Student: The target is a bacterial TNase-like domain-containing protein: MKNILFIVLLLPAINCFGEDSFRVVSVHDGDSVTVLTVEKKQIKIRLEGIDAPELKQAFGSRAKEHLSSLIMGKDVTLILKGEDLYNRTLSKILLDGQDVNLTMISDGFAWHYSKYSKDKKFAEAEAEARTKKKGLWKDQDPVAPWDYRSNQKVKK

The starting minibinder is: MLNYEQMKDRIVEIMEEEKGEGDEVQEEGARETIDRHFGNAPPNPEYEAMTVDELEAEVAEQLAAGSSQLGEVVAELLRRAKAAE

Tutor: Every structure and effect on binding here is a computational prediction, not a measurement.

Student: What's the predicted binding outcome of G29S with A64P?

Tutor: An improvement, so this mutant becomes the working design. In helix 4, P64 keeps alanine's packing against target R149 and adds a backbone hydrogen bond to target R46. Proline's rigidity may hold the backbone in a useful shape. In helix 2, S29 grazes target N87, where glycine had no steady contact. Either substitution could be responsible.

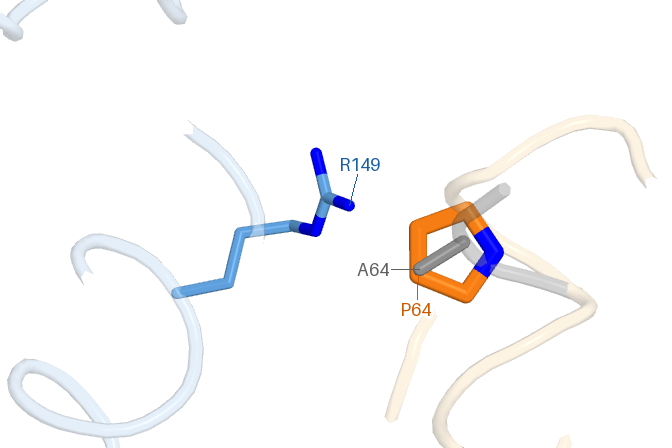
A64P beside target R149, with the old side chain gray, the new one orange and target residues blue. Each close-up shows one of several predicted models, with close polar atoms joined by dashes; some don't hold up in repeat predictions, and the text doesn't count them.

Student: Do H37I and G66Q favour binding or disfavour it?

Tutor: They disfavour it in the prediction. Helix 2 position 37 trades a faint touch on target E83 for packing on target L85. Loop residue G66 only brushed target R46 and L90, whereas glutamine rests against R46 and D84. The added contact doesn't explain the decline, though glycine's flexibility may be missed.

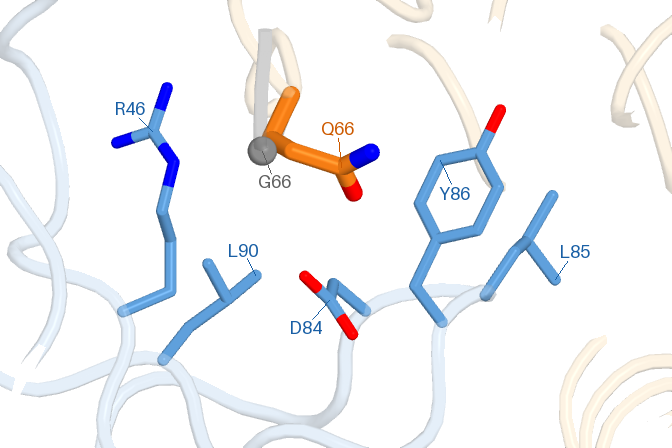
G66Q with target R46, D84 and L90.

Student: How do E18W, E61D and L63W look for binding?

Tutor: Very poor; predicted binding deteriorates sharply. W18, in helix 1, lies against target R149, S150 and K153 but cannot keep glutamate's salt bridge to K153. In helix 4, D61 retains its polar contacts, while W63 leaves target L85 for D84 and R88, staying on Y86. The binder's M15 and K19 also lose contacts with Y86, suggesting that the added bulk disturbs the fit.

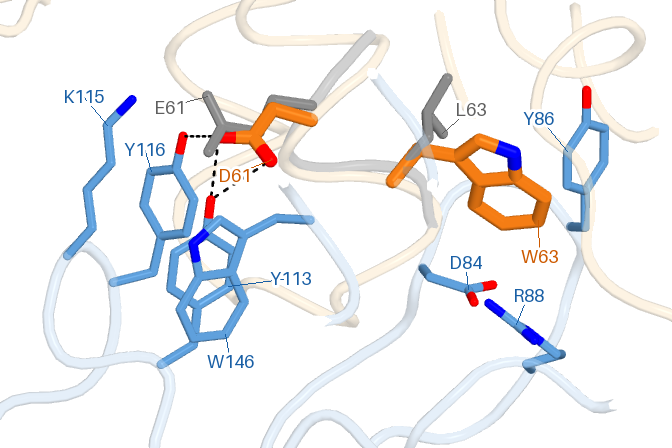
E61D and L63W with target D84, Y86, R88, Y113, K115 and Y116.

Student: What's the outcome of A30W with R36Y?

Tutor: A large predicted reduction. In helix 2, A30 sat just within reach of target L85, and R36 formed a salt bridge with target E83. The mutant has no reliable pose, so crowding and the lost charge are only possible explanations.

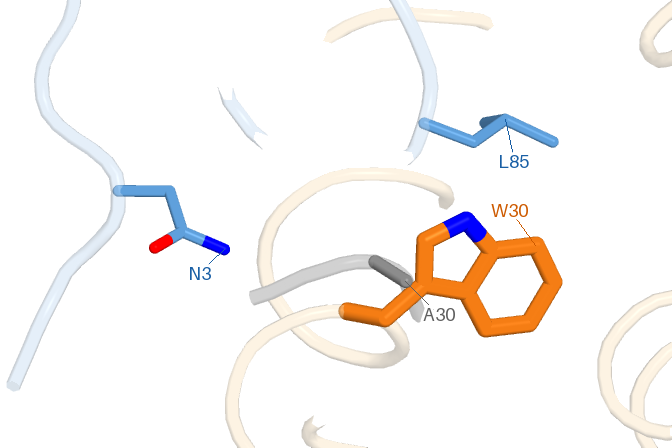
A30W with target L85 and N3.

Student: Do A30W, A65D and G66D together favour binding?

Tutor: They are predicted to disfavour it strongly, again with no trustworthy placement. A65, in helix 4, had packed on target Y113 and hydrogen-bonded to target R46 through its backbone. Two new acids may suit that snug spot badly, but A30W, common to both unplaced mutants, is also suspect.

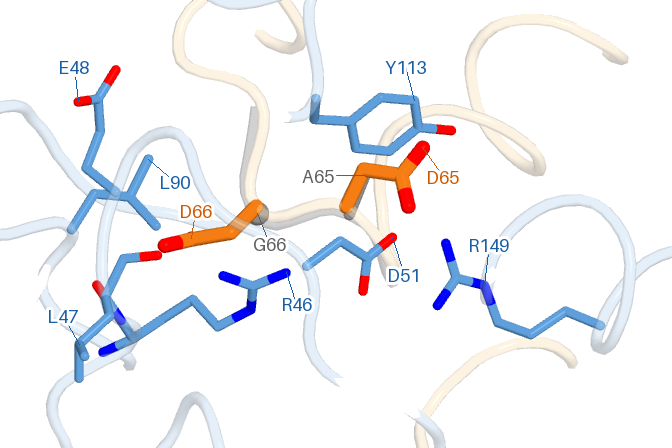
A65D and G66D, laid onto the earlier design's pose, with target R46, E48, D51 and Y113.

Student: How do S29T, T33V and S67E look?

Tutor: Very poor, with far weaker predicted binding. In helix 2, T29 and V33 both settle against target N87, and V33 keeps threonine's contact with target L85, though the binder's I34 loses its own. Loop residue E67 lies on target Y116, as serine did. These modest changes don't account for such a drop.

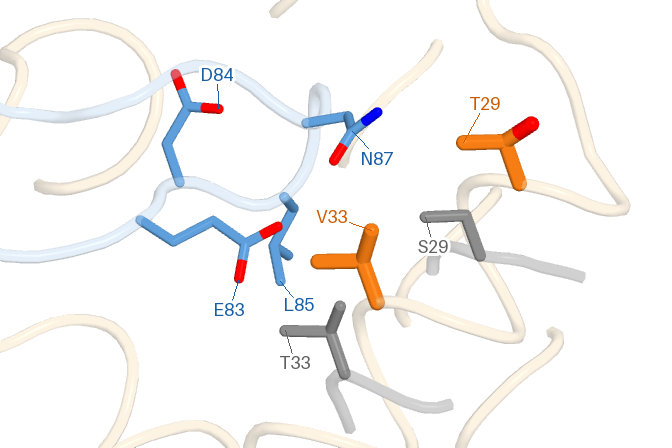
T33V and S29T with target L85 and N87.

Student: What comes of H37F, P64A and G66S?

Tutor: A reduction in predicted binding. F37 loses histidine's light touch on target E83, and reverting to A64 removes the backbone hydrogen bond to target R46. S66 makes its own bond to R46, apparently without compensating. The salt bridge from binder E21 to target K56 also goes.

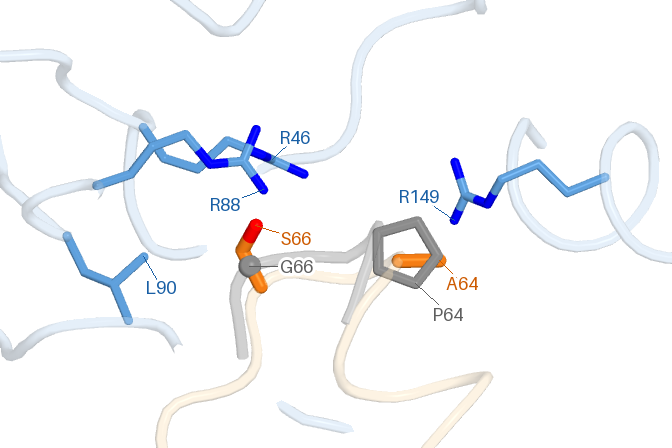
P64A and G66S with target R46 and R149.

Student: Do A30E, R36L and S67F favour binding or disfavour it?

Tutor: They disfavour it heavily in the prediction, and the binder cannot be placed with confidence. A30E puts a charge near the target's hydrophobic L85, R36L removes the partner of target E83, and S67F adds bulk beside target Y116. Any of these could matter.

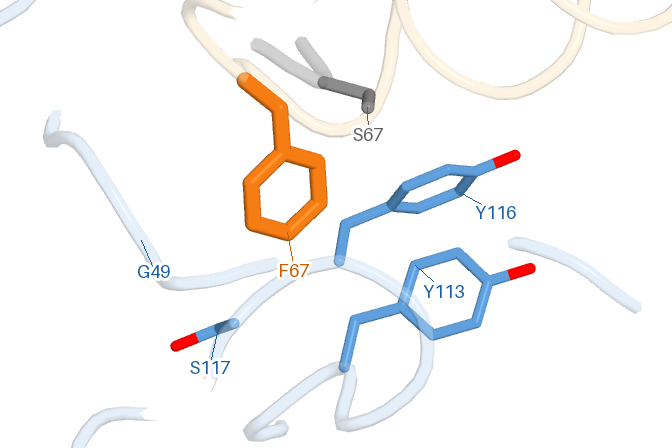
S67F with target G49, Y113 and Y116.

Student: How do E58M and L70M look for binding?

Tutor: Poor; predicted binding deteriorates. Methionine cannot replace the salt bridge to target K115 and hydrogen bond to target Y116 that E58 made from helix 4. M70, in helix 5, extends leucine's contact with target L85 to D84, but the binder's T33 and I34 come off L85. New hydrogen bonds to target E48 and G49 apparently don't offset the losses.

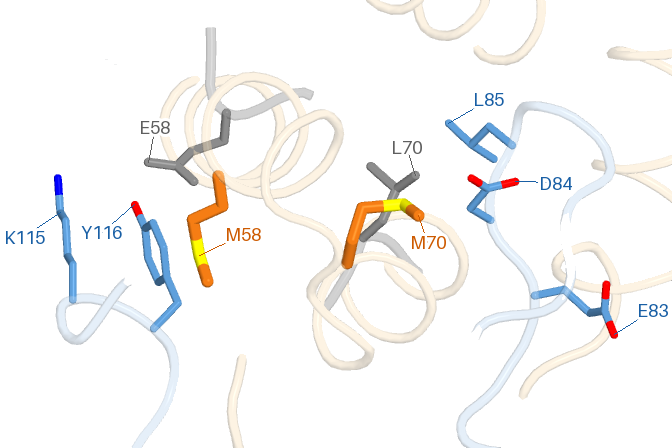
L70M and E58M with target D84, L85, K115 and Y116.

Student: What's the binding outcome of M15A with D23Q?

Tutor: A predicted improvement, and the new working design. In helix 1, A15 keeps methionine's packing on target L85 and Y86 and its backbone hydrogen bond to Y86. Loop residue Q23 reaches Y86, where aspartate had no steady contact. The binder's V25 also meets Y86 and A30 meets L85, although L70 leaves L85. The smaller alanine may let these target residues nestle in, but its effect isn't separable from glutamine's.

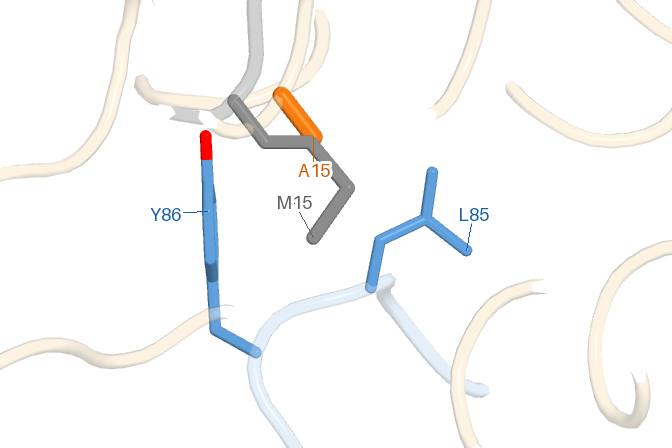
M15A with target L85 and Y86.

Student: Do A15M and P64D favour binding?

Tutor: They disfavour it in the prediction. D64 gains a salt bridge to target K153 but loses proline's backbone bond to target R46. M15 makes the same contacts as alanine, while the binder's V25 and A30 lose their recent packing, consistent with methionine taking up their room.

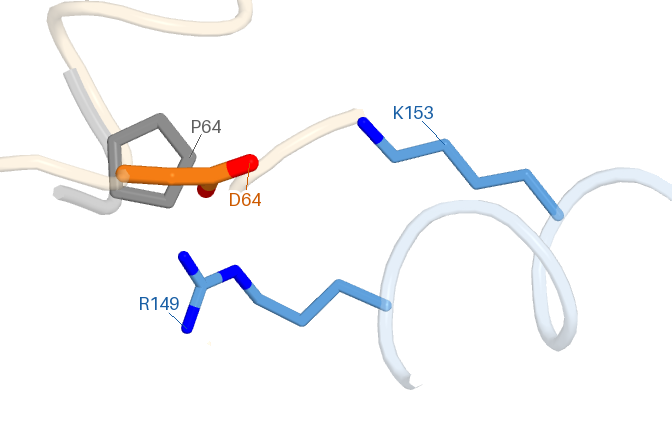
P64D with target R149 and K153.

Student: How do P64S and G66S look?

Tutor: Unremarkable, with predicted binding about unchanged, so the working design stays. S64 hydrogen-bonds to target R149, and S66 to target R46 and R88. Meanwhile, the backbone bonds from binder positions 64 and 65 to R46 disappear, as does E58's salt bridge to target K115. It looks like an even trade.

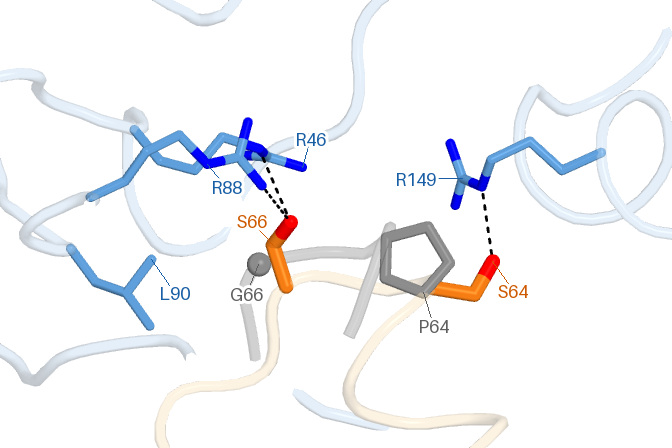
G66S and P64S with target R46, R88 and R149.

Student: What's the outcome of A15I, K19R and S29M?

Tutor: A large reduction in predicted binding. I15 and loop residue R19 keep their predecessors' packing and backbone bonds with target Y86, and M29 presses on target N87, which serine only grazed. The binder's A30 loses target L85. All three side chains grow, so crowding is plausible, but the contacts explain little.

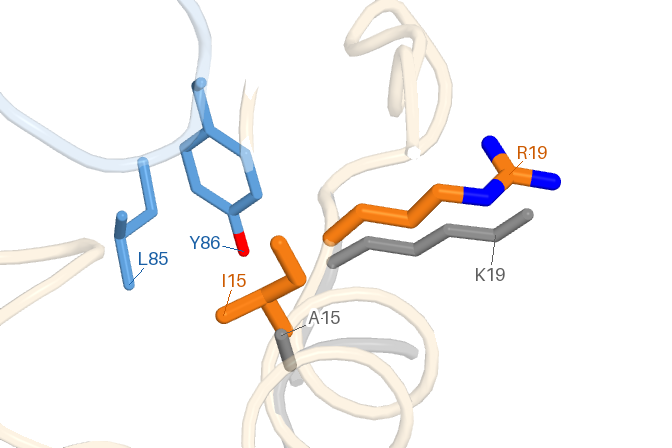
A15I and K19R with target L85 and Y86.

Student: Do A30M and S67Y favour binding or disfavour it?

Tutor: They are predicted to disfavour it strongly. M30 reaches beyond target L85 to Y86, and Y67 spreads from target Y116 to G49 and Y113. However, the binder's A15 loses L85 and V25 loses Y86. Every mutant enlarging position 30 or 67 has fared much worse, suggesting limited room, though none changed either alone.

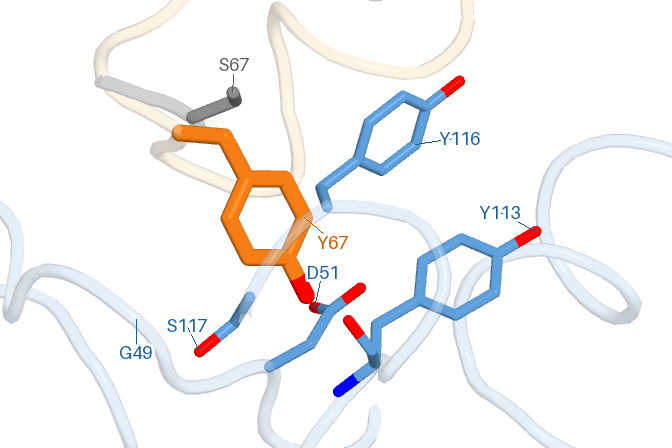
S67Y with target G49, Y113 and Y116.

Student: How do E24M and Q26G look for binding?

Tutor: Poor; predicted binding falls. In this binder loop, M24 skims target L85 and Y86, where glutamate skimmed only Y86, and position 26 has no steady contact either way. The contacts offer no explanation, though glycine might loosen the loop.

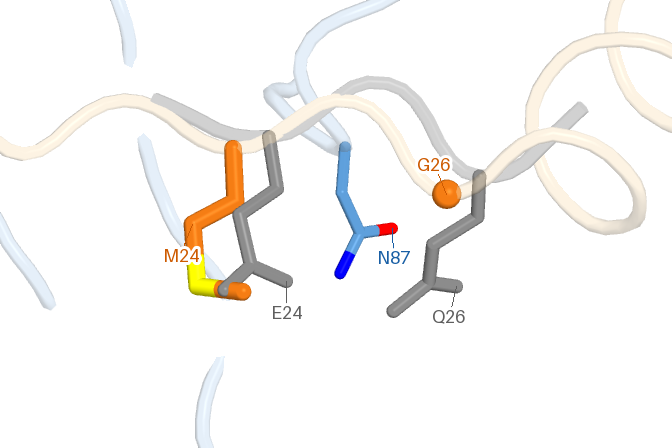
E24M and Q26G with target N87.

Student: What comes of V25Y with G66T?

Tutor: A predicted reduction. Y25 packs on target Y86, as valine did. T66 hydrogen-bonds to target R46 and rests on L90, but binder P64 and A65 lose their backbone bonds to R46, and E58 loses its salt bridge to target K115. Threonine may displace its neighbours, outweighing new salt bridges elsewhere.

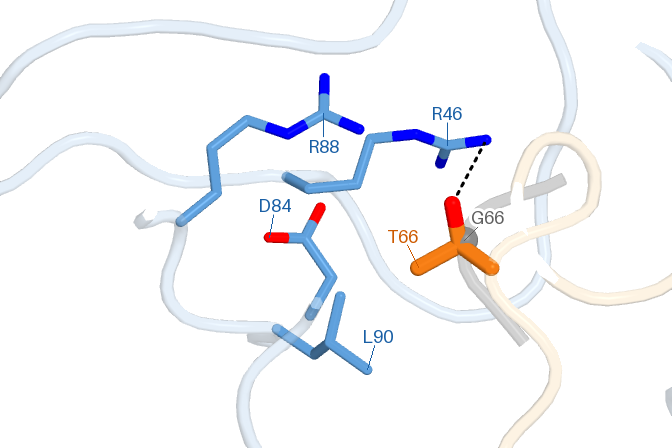
G66T with target R46, R88 and L90.

Student: Do Q6E, I34M and F38Y favour binding or disfavour it?

Tutor: They favour it in the prediction, and all are kept. Position 6, in helix 1, has no steady target contact before or after. In helix 2, M34 grazes target L85 as isoleucine did, and Y38 gives up phenylalanine's packing there. The benefit may be indirect: binder T33, R36 and H37 now engage target E83 through packing, a salt bridge and a hydrogen bond to its backbone, respectively.

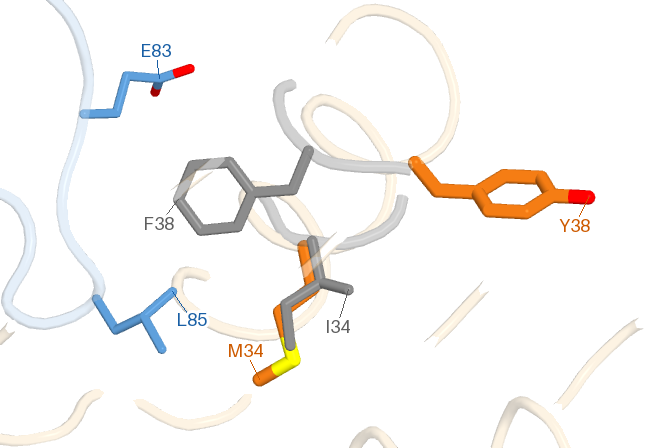
F38Y and I34M with target E83 and L85.

Student: Which design is best overall?

Tutor: That last mutant, predicted to bind far better than the start, with a confidently modelled interface. It carries Q6E, M15A, D23Q, G29S, I34M, F38Y and A64P: MLNYEEMKDRIVEIAEEEKGEGQEVQEESARETMDRHYGNAPPNPEYEAMTVDELEAEVAEQLPAGSSQLGEVVAELLRRAKAAE

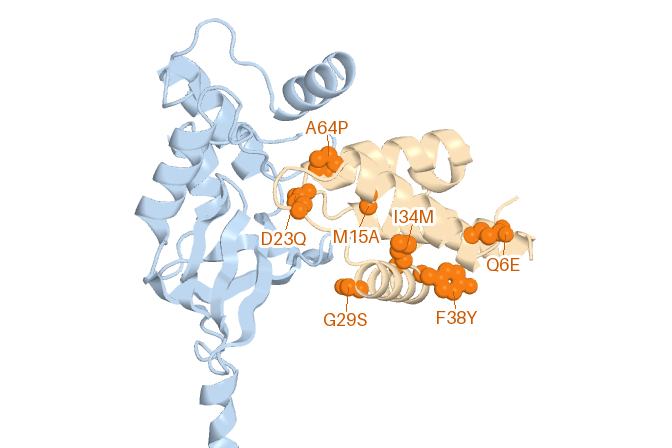
The final complex, with the target pale blue, the binder pale orange and side chains that differ from the start as orange spheres.

Student: What does this target want from a binder?

Tutor: The predictions favour a close fit around target L85 and Y86, using a small A15, a nonpolar L63, and K19, Q23 and V25 against the tyrosine ring. They favour complementary charges: binder E18 for target K153, E21 for K56, E58 and E61 for K115, and R36 for E83. Those last two glutamates also hydrogen-bond to target Y116. Binder P64 and A65 present their backbone to target R46, with glycine favoured at 66, although serines at 64 and 66 together do about as well.

The predictions discourage enlarging binder positions 15, 29, 30, 63 and 67 beyond their final residues, or replacing paired charges with hydrophobic side chains. Since substitutions always came in groups, these preferences are inferences, but extra contact repeatedly fails to improve predicted binding when existing contacts are displaced.